Engineer: The target is a response regulator receiver domain-containing protein: MNKIFLIDDDEDDQLFFKDALELINPLLQCDTAGNGKIALEKLKNNDSLPDLIFLDLNMPVMNGFEFLTEIKNKNHFNKIPIGIFTTSNIIDDIERTKNLGAKFFFTKPSDFKVLCIKLRNLLKEDFTNEDFISIK
The starting antibody Fv is: VH: QVQLQQSGPELEKPGASVKISCKASGYKFTNYAINWVKQSHGKSLEWIGLIDSDDGETSYNQKFRGKATLTVDKSSSTAYMDLLSLTSEDSAVYFCARSSPTGLRLYYWGSGTPVTVSS VL: DIELTQSPAIMSASPGEKVTMTCSASSSVKYIHWYQQKSGTSPKRWIYDTSKLFSGVPGRFSGSGSGNSYSLTISSVEAEDDATYYCQQKYNDIVTFGSGTKVEIK

Backbone model:
């Protein structure tokens, strides 16, 4: 696990997440995009692919559901594990994203130390199997 | 809106002490740390240290150990810095800045507190 | 502690010029952050993680670099860019800043 890609339109949430990753493993690289359209452009124009994508649902231009749907049809990118990282904990959102191929649903903690604990545990998981993980 | 409101200018004599404040609003105070930064007139920025707003854990630049003491009051969402045994070299503008507890990125800065130590 | 050396200390530019300033680290660092400070004001968050612009920062600004060599570029300077720019890093719990590059717009 070397490279993480966070797709989230909230700059404070992006920075909160990056600070947590730095504490967990300072060798991890974290790139960001503010919506699904920018994220697709970065994936197309980057020489190296991320090992794991964290995807917010509520974003302008291209939201998380639209991104999940779009990337399923991109043979070069559709093998990258994608998990949801969002404020929602609604069962319909969890089921919908699972059916669209998400590997986990991680509801954003409001507490930084809780985020670090849960994120550290999540990053130990093997996302190459068919299991789905719901966190919180 | 994240805001860090600092106490006003201080004029002190050599050998005195001063306590300056940084009152935070617009966010959950205990999720972050407060950093303190010194800027002497016409000089670069010097990091003094940080304090975790949740448990009061501190990290100091070695240069400022014994000069600066950092504290927080969670009930008022306020961070404090005490400067001891003032000399003319302590004359500067002092900023507080919010970061995560890691201290890696200083996202939001206070307005600054000028401290003048009369010669 | 990792020392950050900024060059030049002072530079002049006319509106529309491209300017580049450097930040050299005494040892390899993961990221460099940049702050803009106008005279009589507090520093403002400007560029983080080497190349990411904070919201509200004009697109004419860019950051680049890796290892121990980093730069900030303004593609076409404007009068409002008259300021001092500081680089910053953190290593082993110690934060250090560069000495600053003062950009004077003619």
């Amino acid at each position: 696990m070397n490279k993480i890609f966070l797709i989230d339109d909230d700059e404070d949430d992006q920075l909160f997440f990056k600070d947590a990753l730095e504490l967990i493993n300072p060798l991890l690289q974290c790139d960001t995009a503010g919506n699904g359209k920018i994220a697709l452009e970065k994936l197309k124009n980057n020489d190296s692919l991320p090992d794991l994508i964290f995807l917010d649902l509520n974003m302008p231009v291209m939201n998380g559901f639209e991104f999940l749907t779009e990337i399923k049809n991109k043979n070069h990118f559709n093998k990258i594990p994608i998990g949801i990282f969002t404020t929602s904990n609604i069962i319909d959102d969890i089921e919908r994203t699972k059916n669209l191929g998400a590997k986990f649903f991680f509801t954003k903690p409001s507490d930084f130390k809780v985020l670090c604990i849960k994120l550290r545990n999540l990053l130990k998981e093997d996302f190459t199997n068919e299991d789905f993980i719901s966190i919180k | 809106q994240v805001q860090l409101q600092q106490s006003g200018p201080e004029l002190e004599k050599p050998g005195a002490s001063v306590k300056i404040s940084c009152k935070a609003s617009g966010y959950k105070f205990t999720n972050y740390a407060i950093n303190w930064v010194k800027q002497s007139h016409g000089k670069s920025l010097e990091w003094i240290g940080l304090i975790d707003s949740d448990d009061g854990e501190t990290s100091y630049n070695q240069k400022f150990r014994g000069k600066a003491t950092l504290t927080v009051d969670k009930s008022s969402s306020t961070a404090y810095m005490d400067l001891l045994s003032l000399t003319s070299e302590d004359s500067a503008v002092y900023f507080c800045a919010r970061s995560s507890p890691t201290g890696l990125r200083l996202y939001y800065w206070g307005s600054g507190t000028p401290v003048t130590v009369s010669s | 502690d990792i020392e950050l050396t900024q060059s030049p200390a002072i530079m002049s530019a006319s509106p529309g010029e491209k300017v580049t300033m450097t930040c050299s680290a005494s040892s390899s660092v993961k990221y460099i952050h940049w702050y803009q400070q106008k005279s009589g004001t507090s520093p403002k968050r400007w560029i983080y993680d080497t190349s990411k612009l904070f919201s509200g920062v004009p697109g004419r600004f860019s950051g680049s670099g890796s290892g121990n060599s980093y730069s900030l570029t303004i593609s076409s300077v404007e009068a409002e860019d008259d300021a001092t720019y500081y680089c910053q890093q953190k290593y082993n719990d110690i934060v250090t800043f560069g000495s600053g590059t003062k950009v004077e717009i003619k």

Analyst: All structures and outcomes here are computed, not measured, and real binding may differ.

Engineer: Numbering each chain sequentially, what happens with heavy P101R, T102V and G103A in CDR-H3?

Analyst: Heavy P101 rests against target F112, heavy T102 touches target D19 and F112, and heavy G103 has no steady contact. Predicted binding is improved, and this variant becomes the incumbent, the design to build on. All three new residues hydrogen-bond to target D19 through their backbones, and the valine also reaches target E22 and L23. Light Y31 gains a hydrogen bond to target E22. Heavy R101 keeps the contact with target F112 but sits near the like-charged target K113, which loses its salt bridges to heavy D52 and D55. The backbone grip on the acid probably outweighs that cost, though no single replacement can take the credit.

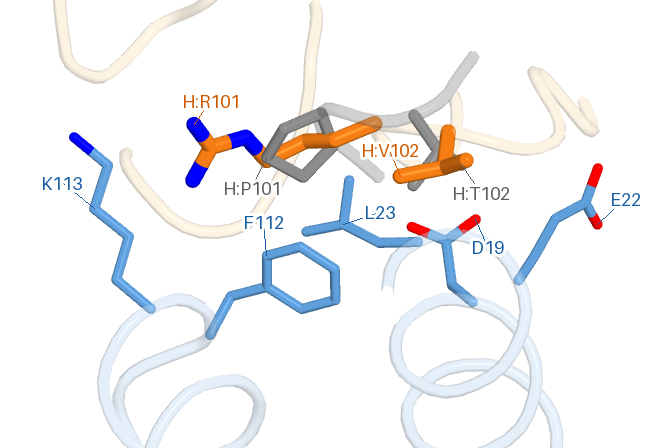
Heavy T102V and P101R with target D19, E22, L23, F112 and K113, showing old side chains in gray, new ones in orange and target residues in blue. Each close-up shows one of several predicted models, with close polar atoms joined by dashes; some don't hold up in repeat predictions, and the text doesn't count them.

Engineer: What about heavy Y107R, in the same loop?

Analyst: The tyrosine lies against target L15. Computed binding goes up sharply, making this the incumbent. The arginine keeps that contact and forms salt bridges with target E11 and D12. Heavy R98 also pairs with target D12, and heavy R105 with target D19. A long, positive side chain seems well suited to the neighboring acids on this helix.

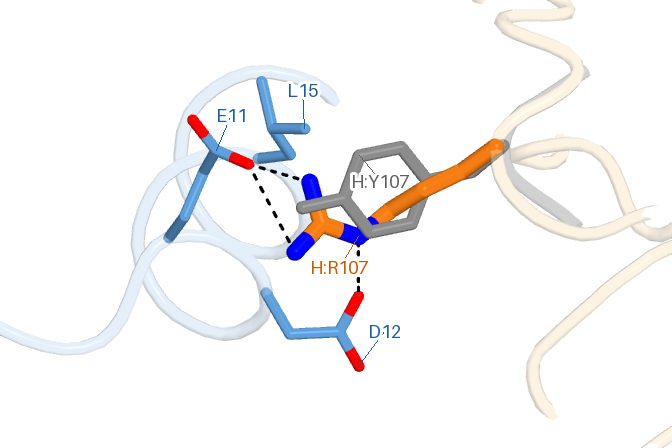
Heavy Y107R with target E11, D12 and L15.

Engineer: How does heavy S53P fare with light N92D and D93L?

Analyst: The serine is in CDR-H2 and the other two are in CDR-L3, all without steady target contact. Predicted binding is essentially unchanged, so the incumbent stays. The new residues do not engage the target either, which may be why they matter little, although heavy N31 loses its packing against target F112.

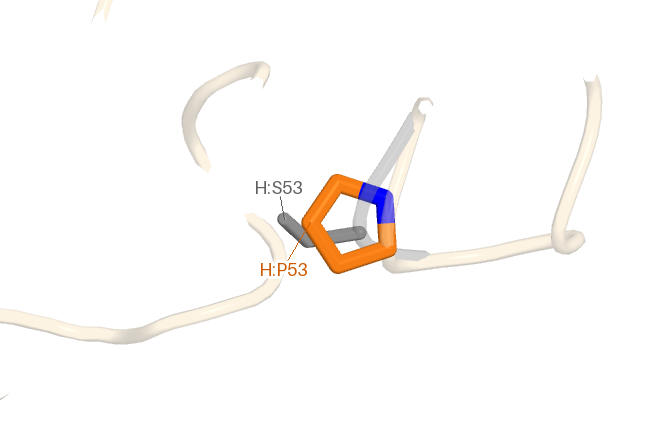
Heavy S53P, with no target residue close enough to draw.

Engineer: And heavy R98S, R105D and R107S together?

Analyst: These CDR-H3 arginines all form salt bridges: heavy R98 with target D12, heavy R105 with target D19, and heavy R107 with target E11 and D12. The latter two also touch target L15. Computed binding goes down steeply, and the variant is dropped. It cannot be placed reliably on the target, so its contacts are unknown. Removing three positive charges and adding a negative one probably spoils the match to this acidic surface.

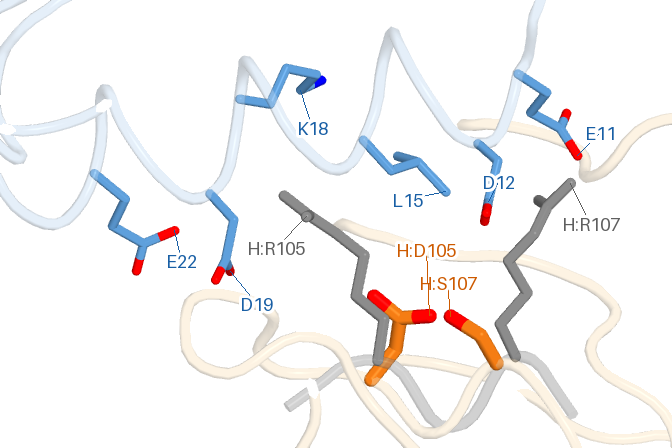
Heavy R107S and R105D, overlaid on the incumbent's pose, with target E11, D12, L15, K18, D19 and E22.

Engineer: What does light N92D do alone?

Analyst: The asparagine has no lasting contact with the target. Computed binding stays about level, and the incumbent is kept. The aspartate finds no partner either, so its charge is probably too remote to matter.

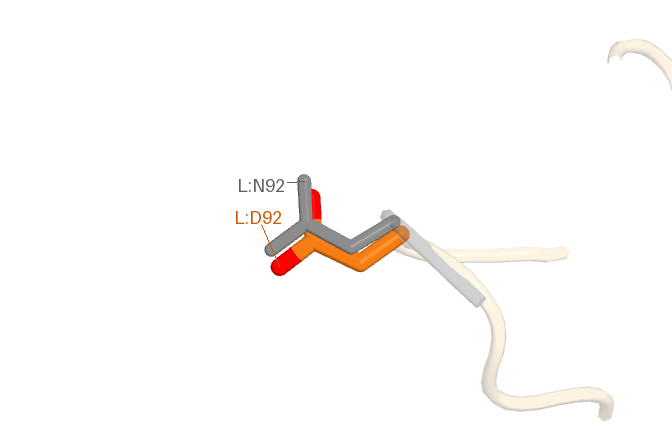
Light N92D, with no target residue within drawing range.

Engineer: Suppose the replacement is heavy S100K.

Analyst: This CDR-H3 serine sits against target D19 and hydrogen-bonds to it. Predicted binding is greatly reduced, so the serine stays. No dependable arrangement of the complex emerges. Lysine beside an acid might look attractive, but the likely problem is room: a long side chain could disturb the loop where its backbone holds target D19.

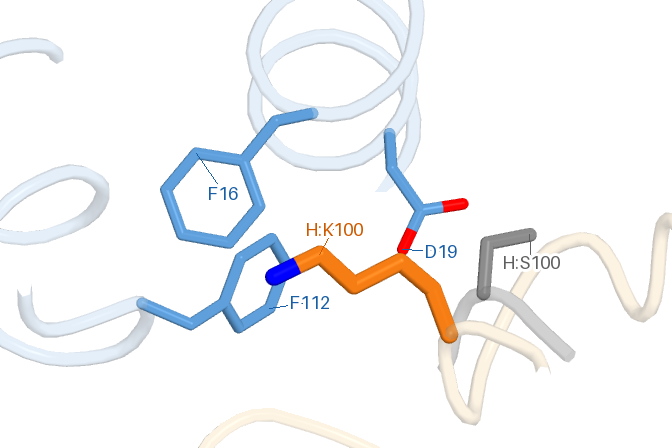
Heavy S100K, overlaid on the incumbent's pose, with target F16, D19 and F112.

Engineer: How about heavy S100H with light F54Y and S55K?

Analyst: Heavy S100 has that hydrogen bond to target D19. In CDR-L2, light F54 grazes target E11 and L15, and the backbone of light S55 hydrogen-bonds to target E11. Computed binding goes far down, leaving the incumbent in place. The variant's position on the target is uncertain. Crowding at heavy position 100 would fit both histidine and lysine, but the light replacements may contribute.

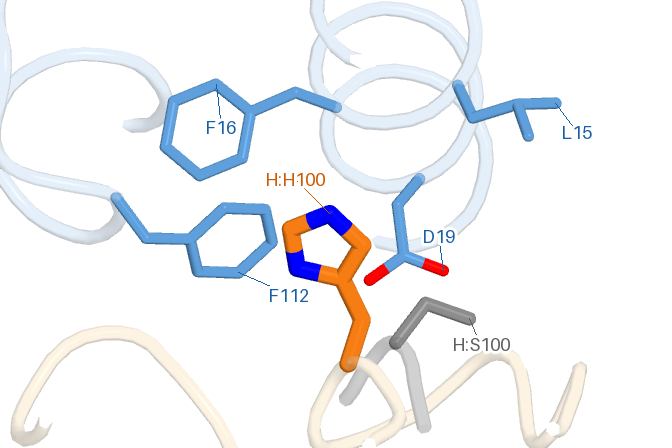
Heavy S100H, overlaid on the incumbent's pose, with target L15, F16, D19 and F112.

Engineer: What comes of heavy S53P by itself?

Analyst: The serine has no steady partner on the target. Predicted binding is about the same, and the replacement is not carried forward. Proline adds no contact, and the loop apparently tolerates its rigidity. Light K52 is no longer close to the like-charged target K42, with no evident benefit.

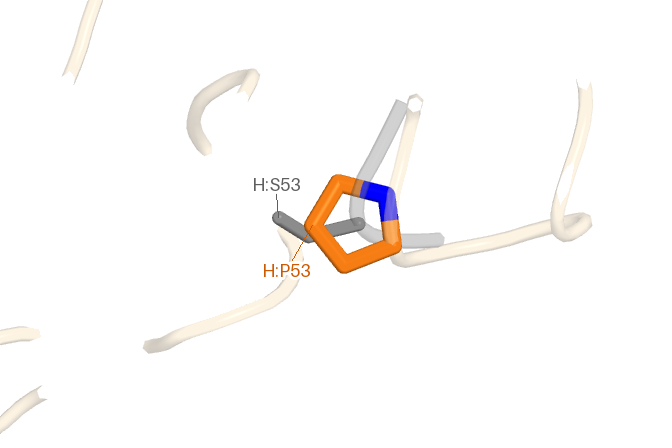
Heavy S53P, with no target residue near enough to show.

Engineer: What happens with heavy N31Y, V102K and Y108N?

Analyst: Heavy N31, in CDR-H1, nestles against target F16, D111 and F112 and hydrogen-bonds to the backbone of target S110 and F112. Heavy V102 contacts target D19, E22 and L23, while heavy Y108 only brushes target D12. The combination leaves predicted binding much reduced, and the incumbent stands. The modelled complex is too uncertain to show contacts. Tyrosine may be too bulky to reproduce the asparagine's bonds, and lysine may fit poorly beside target L23, but the effects cannot be separated.

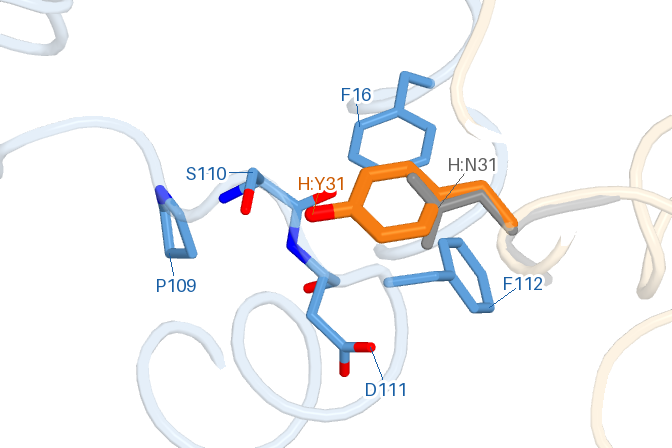
Heavy N31Y, overlaid on the incumbent's pose, with target F16, P109, S110, D111 and F112.

Engineer: And light Y31H, in CDR-L1?

Analyst: The tyrosine leans on target E22 and hydrogen-bonds to it. Computed binding goes down by a wide margin, so tyrosine is retained. Histidine makes no steady contact, perhaps because it is too short. Heavy R98 also loses its salt bridge to target D12, and heavy R101 lets go of target D19 and F112, suggesting that the tyrosine helps seat the wider interface.

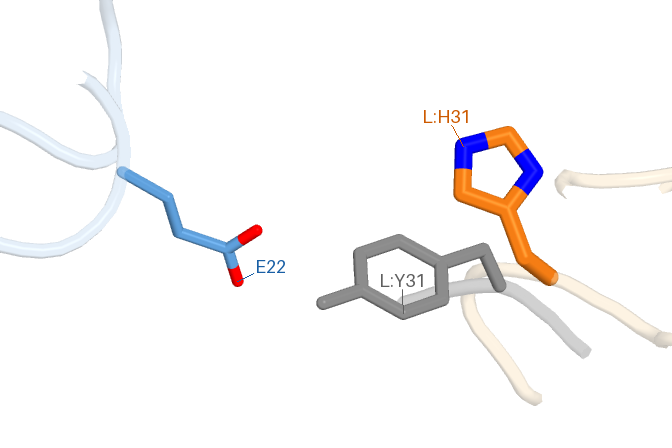
Light Y31H with target E22.

Engineer: How do heavy D54Q and R107S do alongside light F54Y?

Analyst: Heavy D54, in CDR-H2, forms a salt bridge with target K113. Heavy R107 pairs with target E11 and D12, and light F54 skims target E11 and L15. Predicted binding is strongly reduced, and none of the three is kept. No trustworthy placement emerges. Lost salt bridges are a plausible cause, and both variants containing heavy R107S fare badly, although neither isolates it.

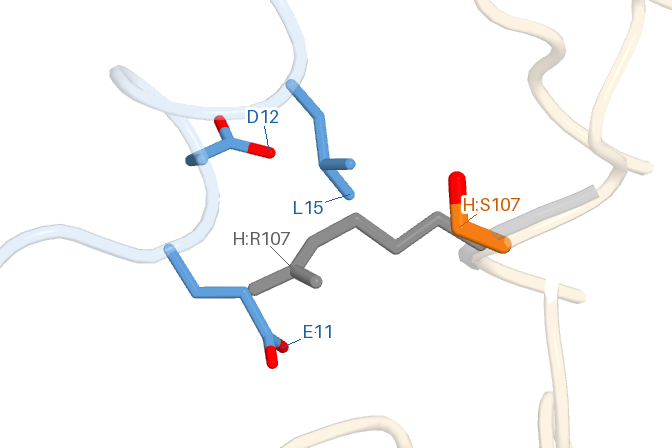
Heavy R107S, overlaid on the incumbent's pose, with target E11, D12 and L15.

Engineer: What about heavy R101F with light Y31V and K52N?

Analyst: Heavy R101 touches target F112 and bonds through its backbone to target D19, close to target K113. Light Y31 bonds to target E22, and light K52, in CDR-L2, pairs with target D31 near target K42. Here computed binding goes down heavily, so the incumbent holds. The phenylalanine still meets target F112 but lacks the backbone bond, the valine has no steady contact, and the asparagine just grazes target K18. Lost polar contacts seem to outweigh any relief from like charges. Given light Y31H, losing the tyrosine could explain much of this.

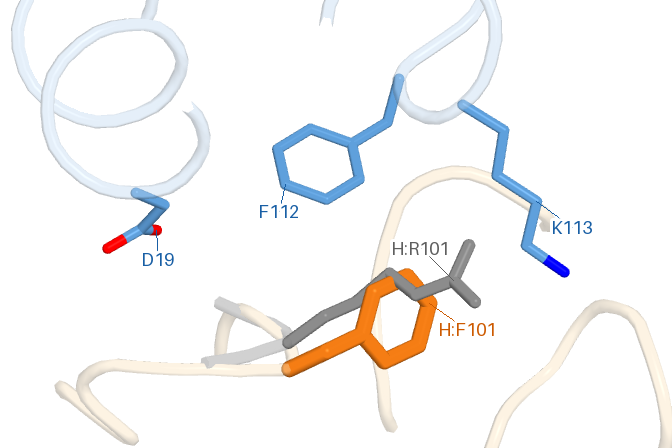
Heavy R101F with target D19, F112 and K113.

Engineer: What follows from heavy A33L with light Y91N and D93L?

Analyst: The alanine is in CDR-H1 and the others are in CDR-L3, and none touches the target steadily. Predicted binding is improved, and the variant becomes the incumbent. The new residues make no steady contacts either. Heavy R107 loses its touch on target L15, and light K52 is no longer near target K42. These contacts do not explain the gain. An indirect effect on loop shape is possible, but no replacement can be singled out.

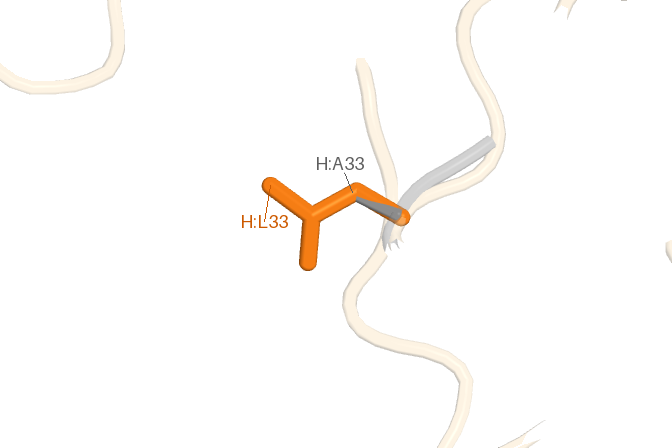
Heavy A33L, with no target residue close enough to appear.

Engineer: And light K90R?

Analyst: This CDR-L3 lysine makes only glancing contact with target E22. Predicted binding is effectively unchanged, so the lysine stays. Arginine forms a salt bridge with target E22, and heavy R107 regains target L15. Light K30 and Y31 already engage that glutamate, so another partner may add little.

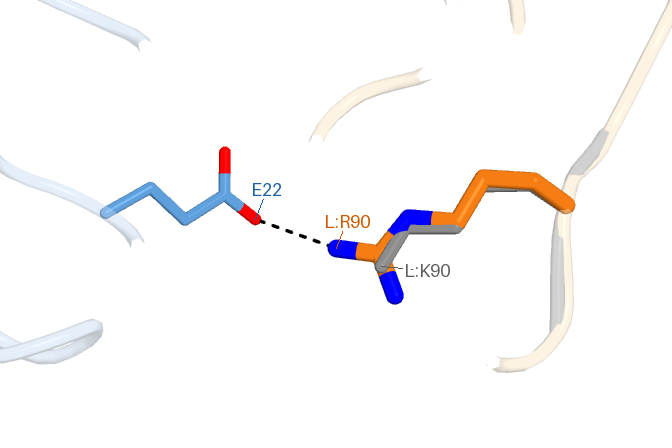
Light K90R with target E22.

Engineer: Which design comes out best overall?

Analyst: The incumbent, with heavy A33L, P101R, T102V, G103A and Y107R and light Y91N and D93L. Its predicted binding is greatly improved over the start, and its interface is modelled with confidence: VH: QVQLQQSGPELEKPGASVKISCKASGYKFTNYLINWVKQSHGKSLEWIGLIDSDDGETSYNQKFRGKATLTVDKSSSTAYMDLLSLTSEDSAVYFCARSSRVALRLRYWGSGTPVTVSS VL: DIELTQSPAIMSASPGEKVTMTCSASSSVKYIHWYQQKSGTSPKRWIYDTSKLFSGVPGRFSGSGSGNSYSLTISSVEAEDDATYYCQQKNNLIVTFGSGTKVEIK

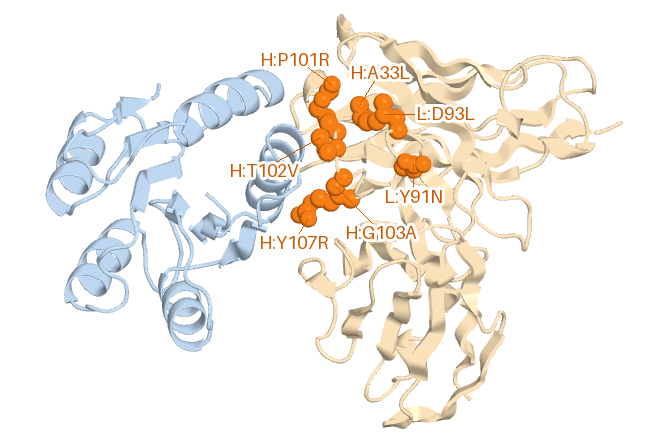
The whole final complex, with the target in pale blue, the binder in pale orange and side chains that differ from the start as orange spheres.

Engineer: What does this target want from a binder?

Analyst: The predictions favor positive charge facing target E11, D12 and D19, supplied by arginines at heavy 98, 105 and 107, with the clearest evidence at 107. They favor a small hydrogen-bonding serine at heavy 100, backbone bonds from heavy 101 to 103 to target D19, and a compact hydrophobic residue at heavy 102 beside target L23. At light 31 they prefer a tyrosine that reaches target E22.

Around that core, heavy N31 bonds to the target backbone, heavy Y32 meets target F16, and light Y48 meets target L15. Charges are matched locally: heavy K28 and light K30 face target D111 and E22, while heavy D54 and light D49 face target K113 and K18.

The predictions argue against stripping the CDR-H3 arginines, enlarging heavy S100 or shortening light Y31, and they suggest that an extra salt bridge to an already engaged acid need not help.